The target is ATP synthase subunit delta from Gammaproteobacteria.

Target sequence: MSELTTVARPYARATFELAVDNNNIEAWSEMLFFAAEVVANPTIAAMLSGTKTTQELAAVLINICDDRLDKSGQNLINIMAENGRLSILPHVAQLYAELVTAHNKEVDVIVVSAYALSKKQKDELSKSLEKRLARKVNLNCSIDKALIAGMVITAGDLVIDSTAIGQLNRLSDTLQS

Starting binder sequence: ARRKAKKKKKKRKKYRRFKRIFEELERLREEYRERDGEEEEEEEELERLEVEALKFLLKAAIA

Here is the predicted structure of the unmutated complex.
Amino acid sequence: MSELTTVARPYARATFELAVDNNNIEAWSEMLFFAAEVVANPTIAAMLSGTKTTQELAAVLINICDDRLDKSGQNLINIMAENGRLSILPHVAQLYAELVTAHNKEVDVIVVSAYALSKKQKDELSKSLEKRLARKVNLNCSIDKALIAGMVITAGDLVIDSTAIGQLNRLSDTLQS
Amino acid sequence: ARRKAKKKKKKRKKYRRFKRIFEELERLREEYRERDGEEEEEEEELERLEVEALKFLLKAAIA
């Protein structure tokens, strides 16, 4: 049954959402991976089912993790200990990793344009890019007047350059061949 | 100093309230899951609330 996954999901989602807000997704991944490995250790796993108090269990895990947990990571350990959920850390780490994978299917698109884009222009661009990339896009728009006209669109390794400067450079390269 | 101490006490009280809310939501969601079938929408809504409570607790400055 998926009881452990169901219990773990709020923890994974809460940490992931905070990681996105704070732009530290990788840091949270490392913390959760390490904590999950500690809990998976047979000696530690036996201790979790033993007679230690929730405060003692949290202190032990935080001490073992040493400086690999930041304050938020330590908060998570304390909260999970108080709720008797330390043993599900491997499930939390797994669900967190799945959220990271799903998030990476969304693409951040950098748009540098000669002039400010209207809301309508941004909406049309977003729809066109989503269709082309088969992914949800997040537009990050900025202005560079040196482009004269048009825009440069960057999505990971993909660059679409429809600027007047870019078009002239491409034409120049072709004629010089 | 007196304002700082009062503000810190209010912050801890709010933390404990959200902690109790999270614990109750977790218990309630477990009950809905066990009831079978048609309560999937209610379970998902409770999970959303659990996530919001946990985000508050994780952001709180406690050690």

All structures and outcomes described here are computed predictions, and none has been measured in an experiment.

## Design 1: positions 57 and 62

What happens when the starting binder changes leucine 57 to methionine and isoleucine 62 to leucine? Leu57, in the second helix, packs against target Ile79, while Ile62, in the tail, grazes target Lys71 and Asn75.

This design outperforms the start in silico and becomes the running best. Met57 stays against Ile79, and Leu62 makes no lasting contact. Binder Tyr15 gains contacts with target Ile79 and Glu82, which may help, although binder Lys19 loses its salt bridge to Glu82.

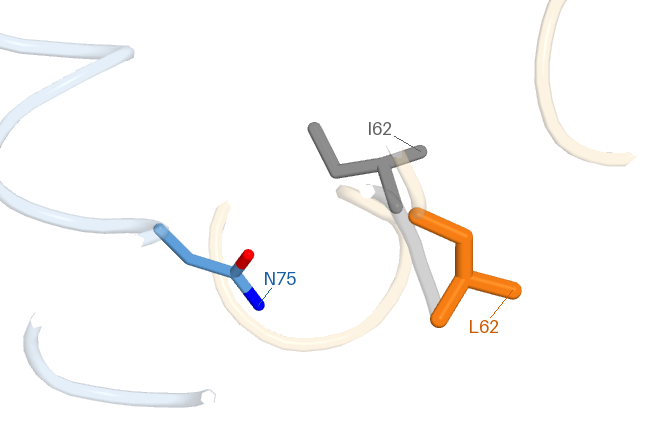
Isoleucine 62 to leucine near target Asn75, with the old side chain gray, the new one orange and the target blue. Each close-up shows one of several predicted models, with close polar atoms joined by dashes; the text goes by what most predictions agree on, which may be fewer bonds.

## Design 2: positions 26 and 55

How does the binder fare with glutamate 26 to tyrosine and lysine 55 to tyrosine? Glu26, in the first helix, forms a salt bridge with target Arg85. Lys55, in the second, forms one with target Glu17 and lies against Ala14 and Leu18.

Predicted affinity is lower, so neither mutation is kept. The tyrosines hydrogen-bond to target Arg85 and Asp21 respectively, probably a poor exchange for two charge pairs.

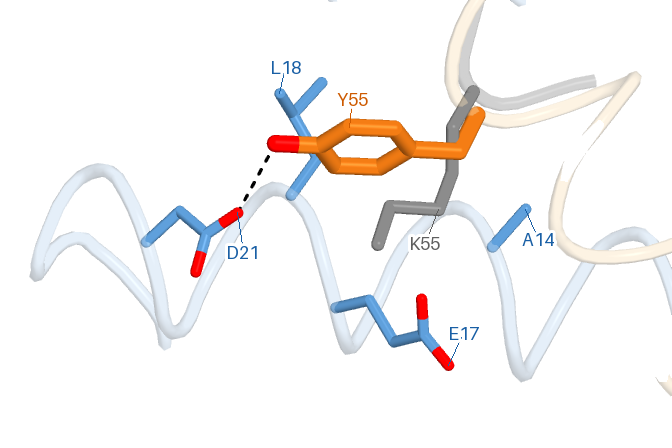
Lysine 55 to tyrosine, with target Ala14, Glu17, Leu18 and Asp21.

## Design 3: positions 50 and 58

What follows from glutamate 50 to proline and leucine 58 to isoleucine, both in the second helix? Glu50 rests on target Pro10, and Leu58 sits among target Leu18, Asn75, Leu76 and Ile79.

The design is far inferior by the score and is dropped, with no reliable binding position predicted. Proline interrupts helical hydrogen bonding and may distort this helix, though isoleucine's different branching could also contribute.

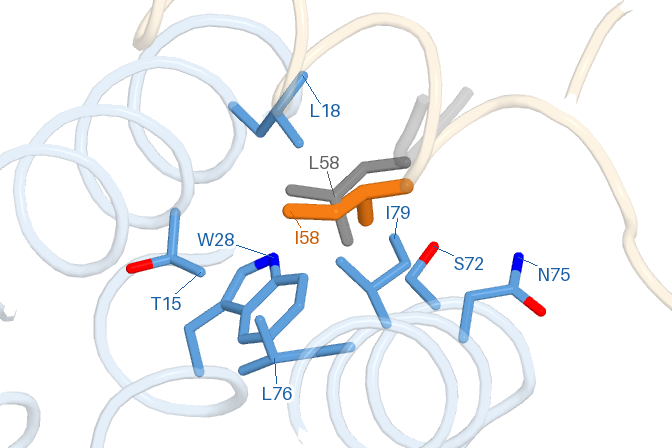
Leucine 58 to isoleucine, with target Leu18, Asn75, Leu76 and Ile79.

## Design 4: positions 23 and 60

What is the effect of glutamate 23 to glutamine and alanine 60 to leucine? Glu23, in the first helix, only brushes target Asn83, and Ala60, in the tail, has no regular partner.

The pair is predicted to bind more tightly and joins the running best. Gln23 hydrogen-bonds to target Asn83, binder Lys19 regains its salt bridge with target Glu82, and Leu60 makes no stable contact. A neutral amide plausibly suits this spot better than an acid so near Glu82.

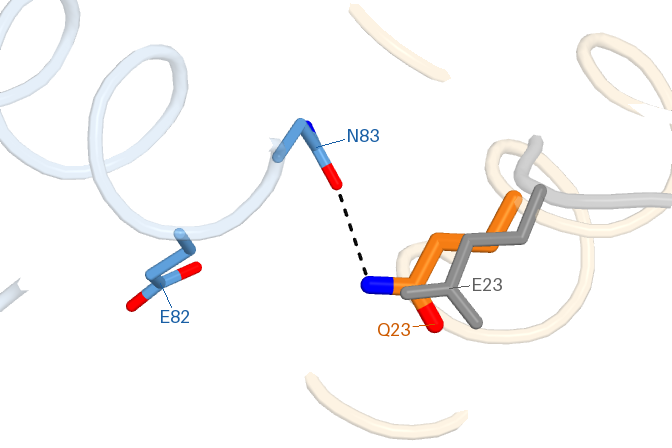
Glutamate 23 to glutamine, with target Glu82 and Asn83.

## Design 5: positions 12 and 50

How do arginine 12 to lysine and glutamate 50 to lysine compare with the running best? Arg12, in the first helix, has no target partner, and Glu50 lies against target Pro10.

This design underperforms in silico and is set aside. Lys12 stays free and Lys50 still meets Pro10, but binder Arg29 and Arg33 lose contacts around target Thr6 and Pro10. A positive charge at 50 may be unwelcome near target Arg9 and Arg13.

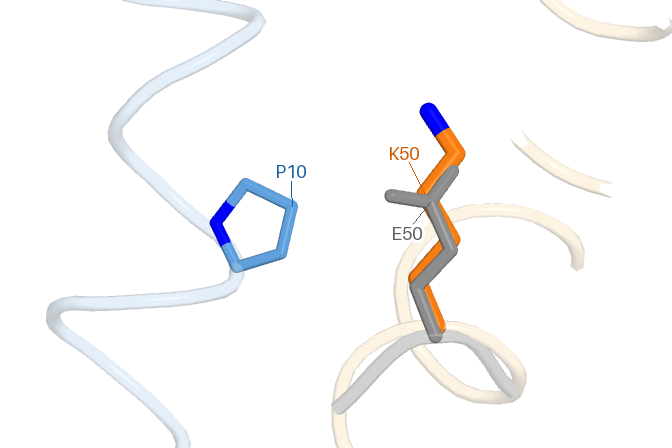
Glutamate 50 to lysine, with target Pro10.

## Design 6: positions 19, 23, 50 and 58

What comes of combining lysine 19 to tyrosine, glutamine 23 to tyrosine, glutamate 50 to leucine and leucine 58 to isoleucine? Lys19 pairs with target Glu82, Gln23 bonds to target Asn83, Glu50 touches target Pro10, and Leu58 occupies the hydrophobic patch around target Leu18.

Binding is predicted to be weaker, and the set is discarded. Tyr19 hydrogen-bonds to the target at Glu82 and Asn83, and Leu50 keeps Pro10, but Tyr23 loses its partner. Ile58 trades target Leu76 and Ile79 for Trp28 and Ser72, suggesting a poorer fit, although no single mutation can be blamed.

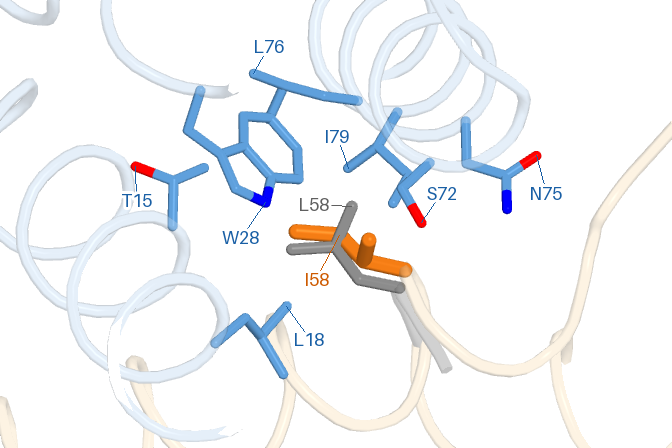
Leucine 58 to isoleucine, with target Leu18, Trp28, Ser72, Leu76 and Ile79.

## Design 7: positions 19, 38, 61 and 63

What happens with lysine 19 to asparagine, glutamate 38 to leucine, alanine 61 to asparagine and alanine 63 to asparagine? Lys19 bridges to target Glu82, and Ala61 skims target Lys71 and Asn75. Glu38, between the helices, and the terminal Ala63 have no partners.

The result is superior by the score, and all four mutations enter the running best. Asn19 gives up the salt bridge for a hydrogen bond to target Asn83. Leu38 remains free, while Asn61 and Asn63 only graze Lys71. The amide pairing may help, but its contribution is not isolated.

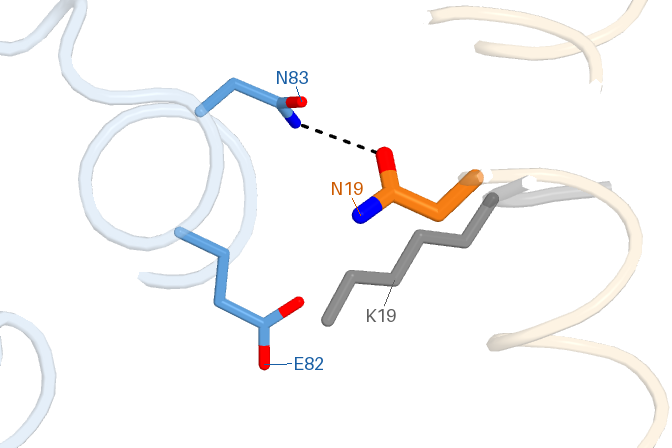
Lysine 19 to asparagine, with target Glu82 and Asn83.

## Design 8: positions 34 and 43

What do glutamate 34 to arginine and glutamate 43 to alanine do? Glu34, in the first helix, has no target partner, and Glu43, in the second, just reaches target Thr6.

Predicted affinity is about the same, so the running best stands. Neither new residue holds a contact, consistent with both lying outside the main interface.

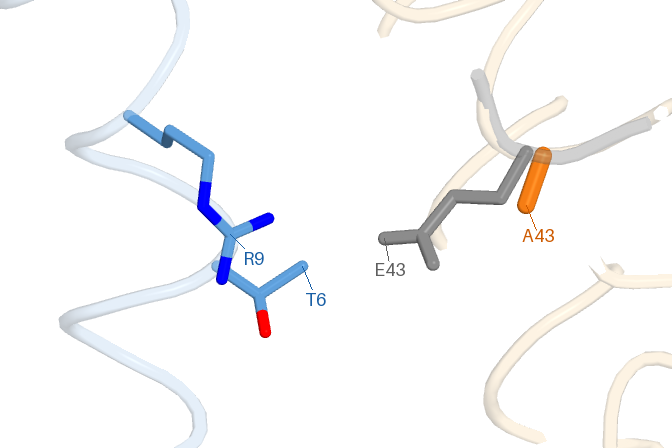
Glutamate 43 to alanine, with target Thr6 and Arg9.

## Design 9: positions 23 and 58

How does the binder respond to glutamine 23 to serine and leucine 58 to arginine? Gln23 bonds to target Asn83, and Leu58 nestles against target Leu18, Leu76 and Ile79.

It underperforms heavily in silico, yields no dependable complex and is dropped. Burying a long, charged side chain among hydrophobic ones is the likeliest cause, though serine may also be too short to reach Asn83.

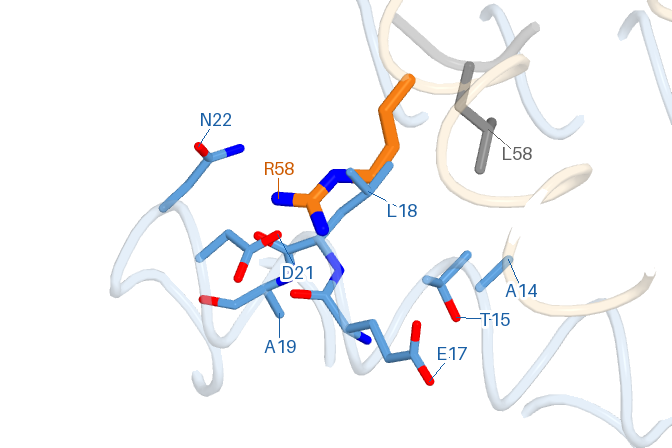
Leucine 58 to arginine, laid onto the earlier design's pose, with target Ala14, Thr15, Leu18 and Asp21.

## Design 10: positions 39 and 43

What about glutamate 39 to threonine together with glutamate 43 to alanine? Glu39, in the connecting loop, has no target partner, and Glu43 lightly touches target Thr6.

The design is level by the score and is not adopted. Neither replacement engages the target, so these acids appear dispensable.

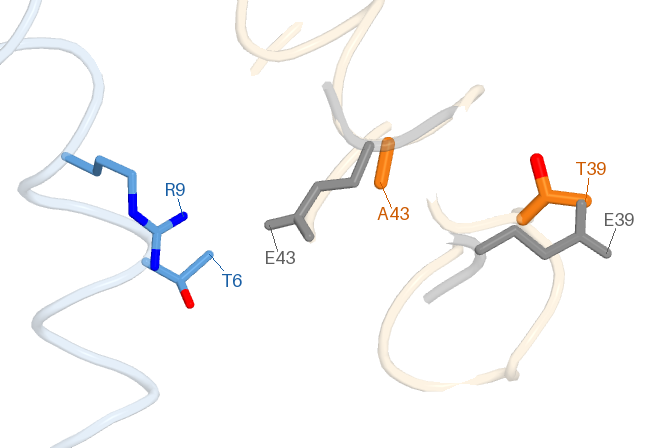
Glutamate 43 to alanine and glutamate 39 to threonine, with target Thr6 and Arg9.

## Design 11: positions 26, 33, 44 and 51

What results from glutamate 26 to methionine, arginine 33 to tyrosine, glutamate 44 to aspartate and valine 51 to isoleucine? Glu26 pairs with target Arg85, and Arg33 hydrogen-bonds to target Thr6. In the second helix, Glu44 is free and Val51 contacts target Pro10, Arg13 and Ala14.

Predicted affinity falls, leaving the running best in place. Ile51 keeps the same partners and Asp44 stays free, but Met26 rests on target Val7 instead of Arg85, and Tyr33 loses Thr6. The missing polar links probably outweigh the new packing.

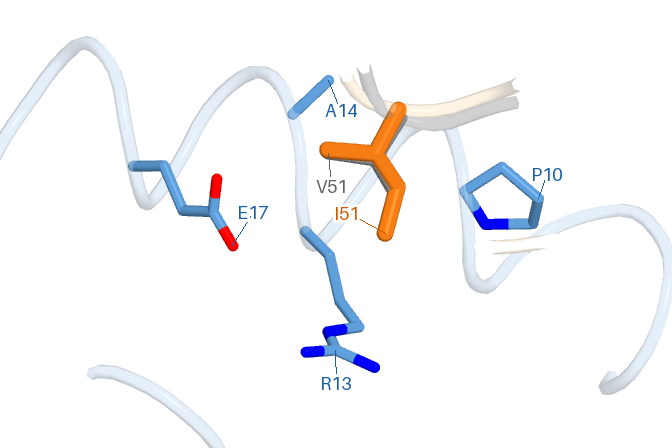
Valine 51 to isoleucine, with target Pro10, Arg13, Ala14 and Glu17.

## Design 12: positions 15 and 28

What is the effect of tyrosine 15 to phenylalanine and leucine 28 to glutamate in the first helix? Tyr15 lies against target Ile79 and hydrogen-bonds to target Glu82, while Leu28 has no partner.

The design performs comparably in silico and is not kept. Phe15 retains Ile79 but loses Glu82, and Glu28 stays free, suggesting that the hydroxyl adds little.

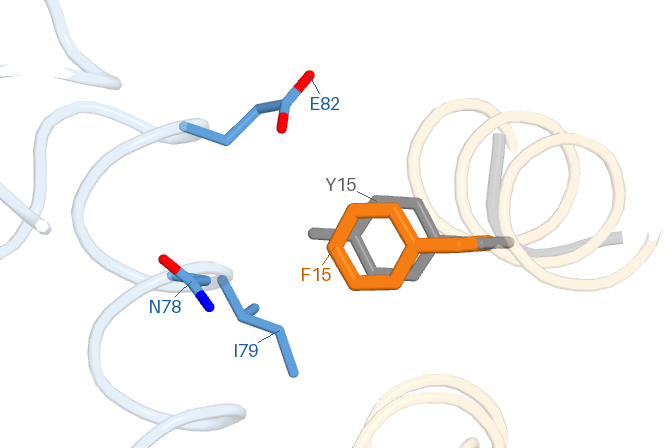
Tyrosine 15 to phenylalanine, with target Asn78, Ile79 and Glu82.

## Design 13: positions 15 and 43

And if tyrosine 15 to phenylalanine is paired with glutamate 43 to alanine? Tyr15 contacts target Ile79 and Glu82, and Glu43 brushes target Thr6.

Predicted binding is essentially unchanged, and the running best remains. Phe15 again keeps only Ile79, and Ala43 has no partner, strengthening the inference that the ring alone suffices at 15.

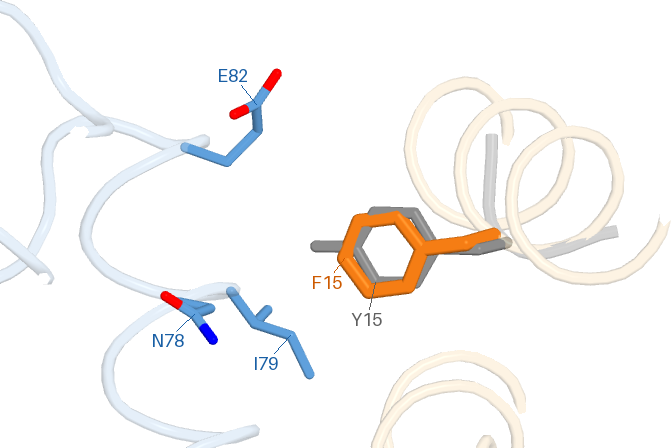
Tyrosine 15 to phenylalanine, beside target Ile79 and Glu82.

## Design 14: positions 19, 47, 50 and 57

How do asparagine 19 to tyrosine, glutamate 47 to lysine, glutamate 50 to arginine and methionine 57 to phenylalanine fare together? Asn19 bonds to target Asn83, and Glu47 forms salt bridges with target Arg9 and Arg13. Glu50 touches target Pro10, and Met57 meets target Ile79.

The design is predicted to bind far more weakly, with no trustworthy pose, and is discarded. Two new positive charges facing the target's arginines probably repel them, and the added rings could also crowd the interface.

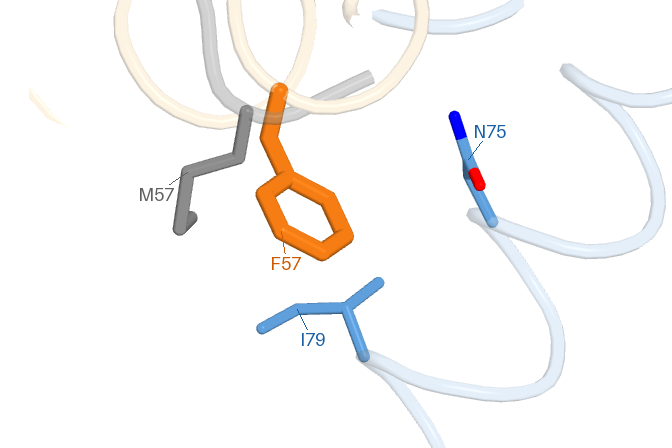
Methionine 57 to phenylalanine, with target Asn75 and Ile79.

## Design 15: positions 52 and 54

What follows from glutamate 52 to arginine and leucine 54 to alanine in the second helix? Glu52 sits near the like charge of target Glu17, and Leu54 packs against target Pro10, Tyr11 and Ala14.

This pair is inferior by the score and is not carried forward. Arg52 finds no partner, Ala54 only skims Pro10 and Ala14, and binder Arg48 loses its bridge to Glu17. The lost hydrophobic packing likely costs more than relieving the repulsion gains.

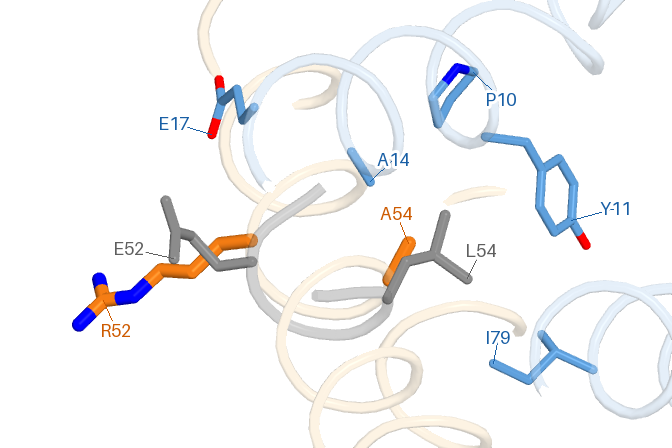
Leucine 54 to alanine and glutamate 52 to arginine, with target Pro10, Tyr11, Ala14 and Glu17.

## Design 16: positions 56 and 59

What do phenylalanine 56 to methionine and lysine 59 to glutamine change? Late in the second helix, Phe56 has no target partner and Lys59 leans on target Leu18.

Predicted affinity holds steady, and neither is adopted. Met56 stays free and Gln59 keeps Leu18, so that contact seems not to need a charge.

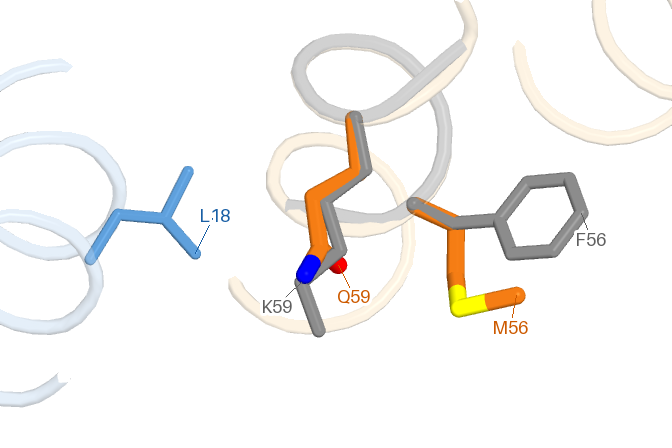
Lysine 59 to glutamine and phenylalanine 56 to methionine, with target Leu18.

## Design 17: positions 58 and 59

How do leucine 58 to methionine and lysine 59 to arginine compare? Leu58 packs against target Leu18, Asn75, Leu76 and Ile79, and Lys59 also touches Leu18.

The design roughly ties in silico, so the running best stays. Met58 keeps the hydrophobic partners and reaches target Trp28, suggesting that a flexible nonpolar chain fits. Arg59 adds a salt bridge to target Asp21, with no net benefit for the pair.

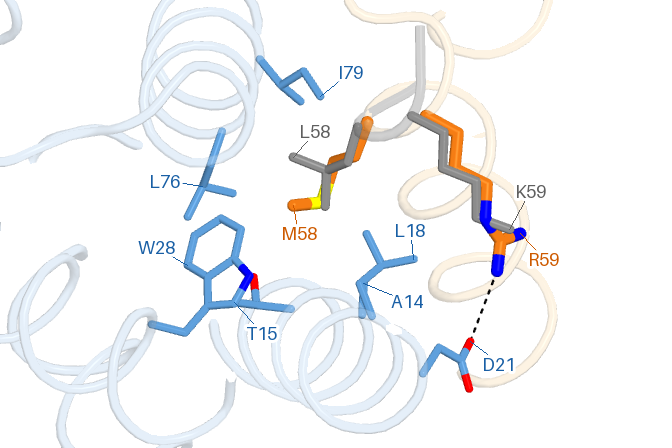
Leucine 58 to methionine and lysine 59 to arginine, with target Leu18, Asp21, Trp28, Leu76 and Ile79.

## Design 18: positions 39, 50, 55 and 58

What comes of glutamate 39 to threonine, glutamate 50 to alanine, lysine 55 to methionine and leucine 58 to methionine? Glu39 is free, Glu50 rests on target Pro10, Lys55 pairs with target Glu17, and Leu58 fills the patch around target Leu18.

Predicted affinity is much lower, and the design is dropped. Thr39 stays free, Ala50 hardly reaches Pro10, and Met58 loses target Ile79. Met55 preserves the packing, but its salt bridge to Glu17 disappears, as does that of binder Arg48. The mutations at 39 and 58 were tolerated in other designs, so suspicion falls on 50 and 55.

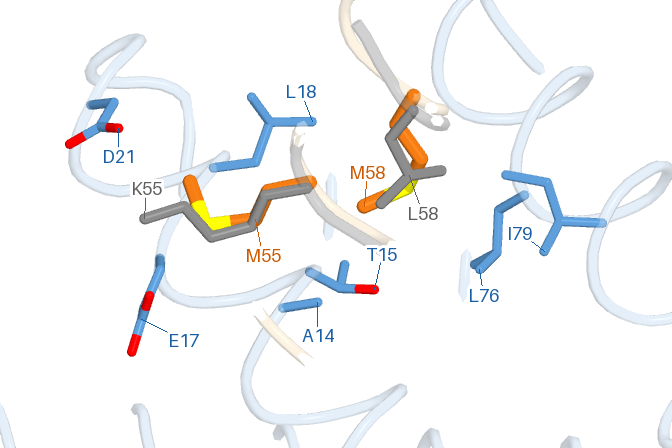
Leucine 58 to methionine and lysine 55 to methionine, with target Ala14, Glu17, Leu18 and Leu76.

## What the predictions favor

The best overall is design 7, which includes the mutations from designs 1 and 4. It far outperforms the start in silico, and its interface is predicted with confidence.

Final binder sequence: ARRKAKKKKKKRKKYRRFNRIFQELERLREEYRERDGLEEEEEEELERLEVEALKFMLKLNLN

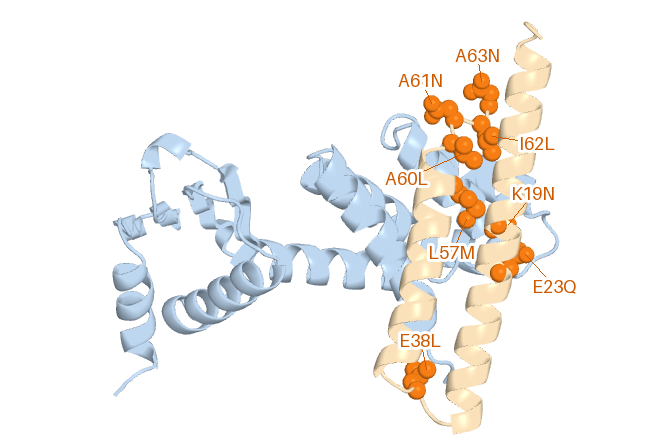
The final complex, with the target pale blue, the binder pale orange and side chains that differ from the start as orange spheres.

The predictions favor a hydrophobic core on the binder's second helix: Val51 and Leu54 over target Pro10 and Ala14, Met57 against target Ile79, and leucine or methionine at 58 against target Leu18 and Leu76. The first helix adds aromatic rings at 15 and 22, against target Ile79 and Tyr11 respectively.

Around this core, they favor complementary polar groups: binder Glu47 facing target Arg9 and Arg13, Glu26 facing Arg85, Arg48 and Lys55 facing Glu17, and Arg29 and Arg33 bonding to Thr6. Amides at binder positions 19 and 23 suit target Asn83. Glutamate is the safest choice at 50, since every design replacing it fares worse, though always alongside other mutations.

Binder positions 28, 34, 39, 43, 56 and 59 appear tolerant. The predictions argue against proline within the second helix, positive charges at 47 and 50, alanine at 54, arginine or isoleucine at 58, and giving up the salt bridges at 26 and 55.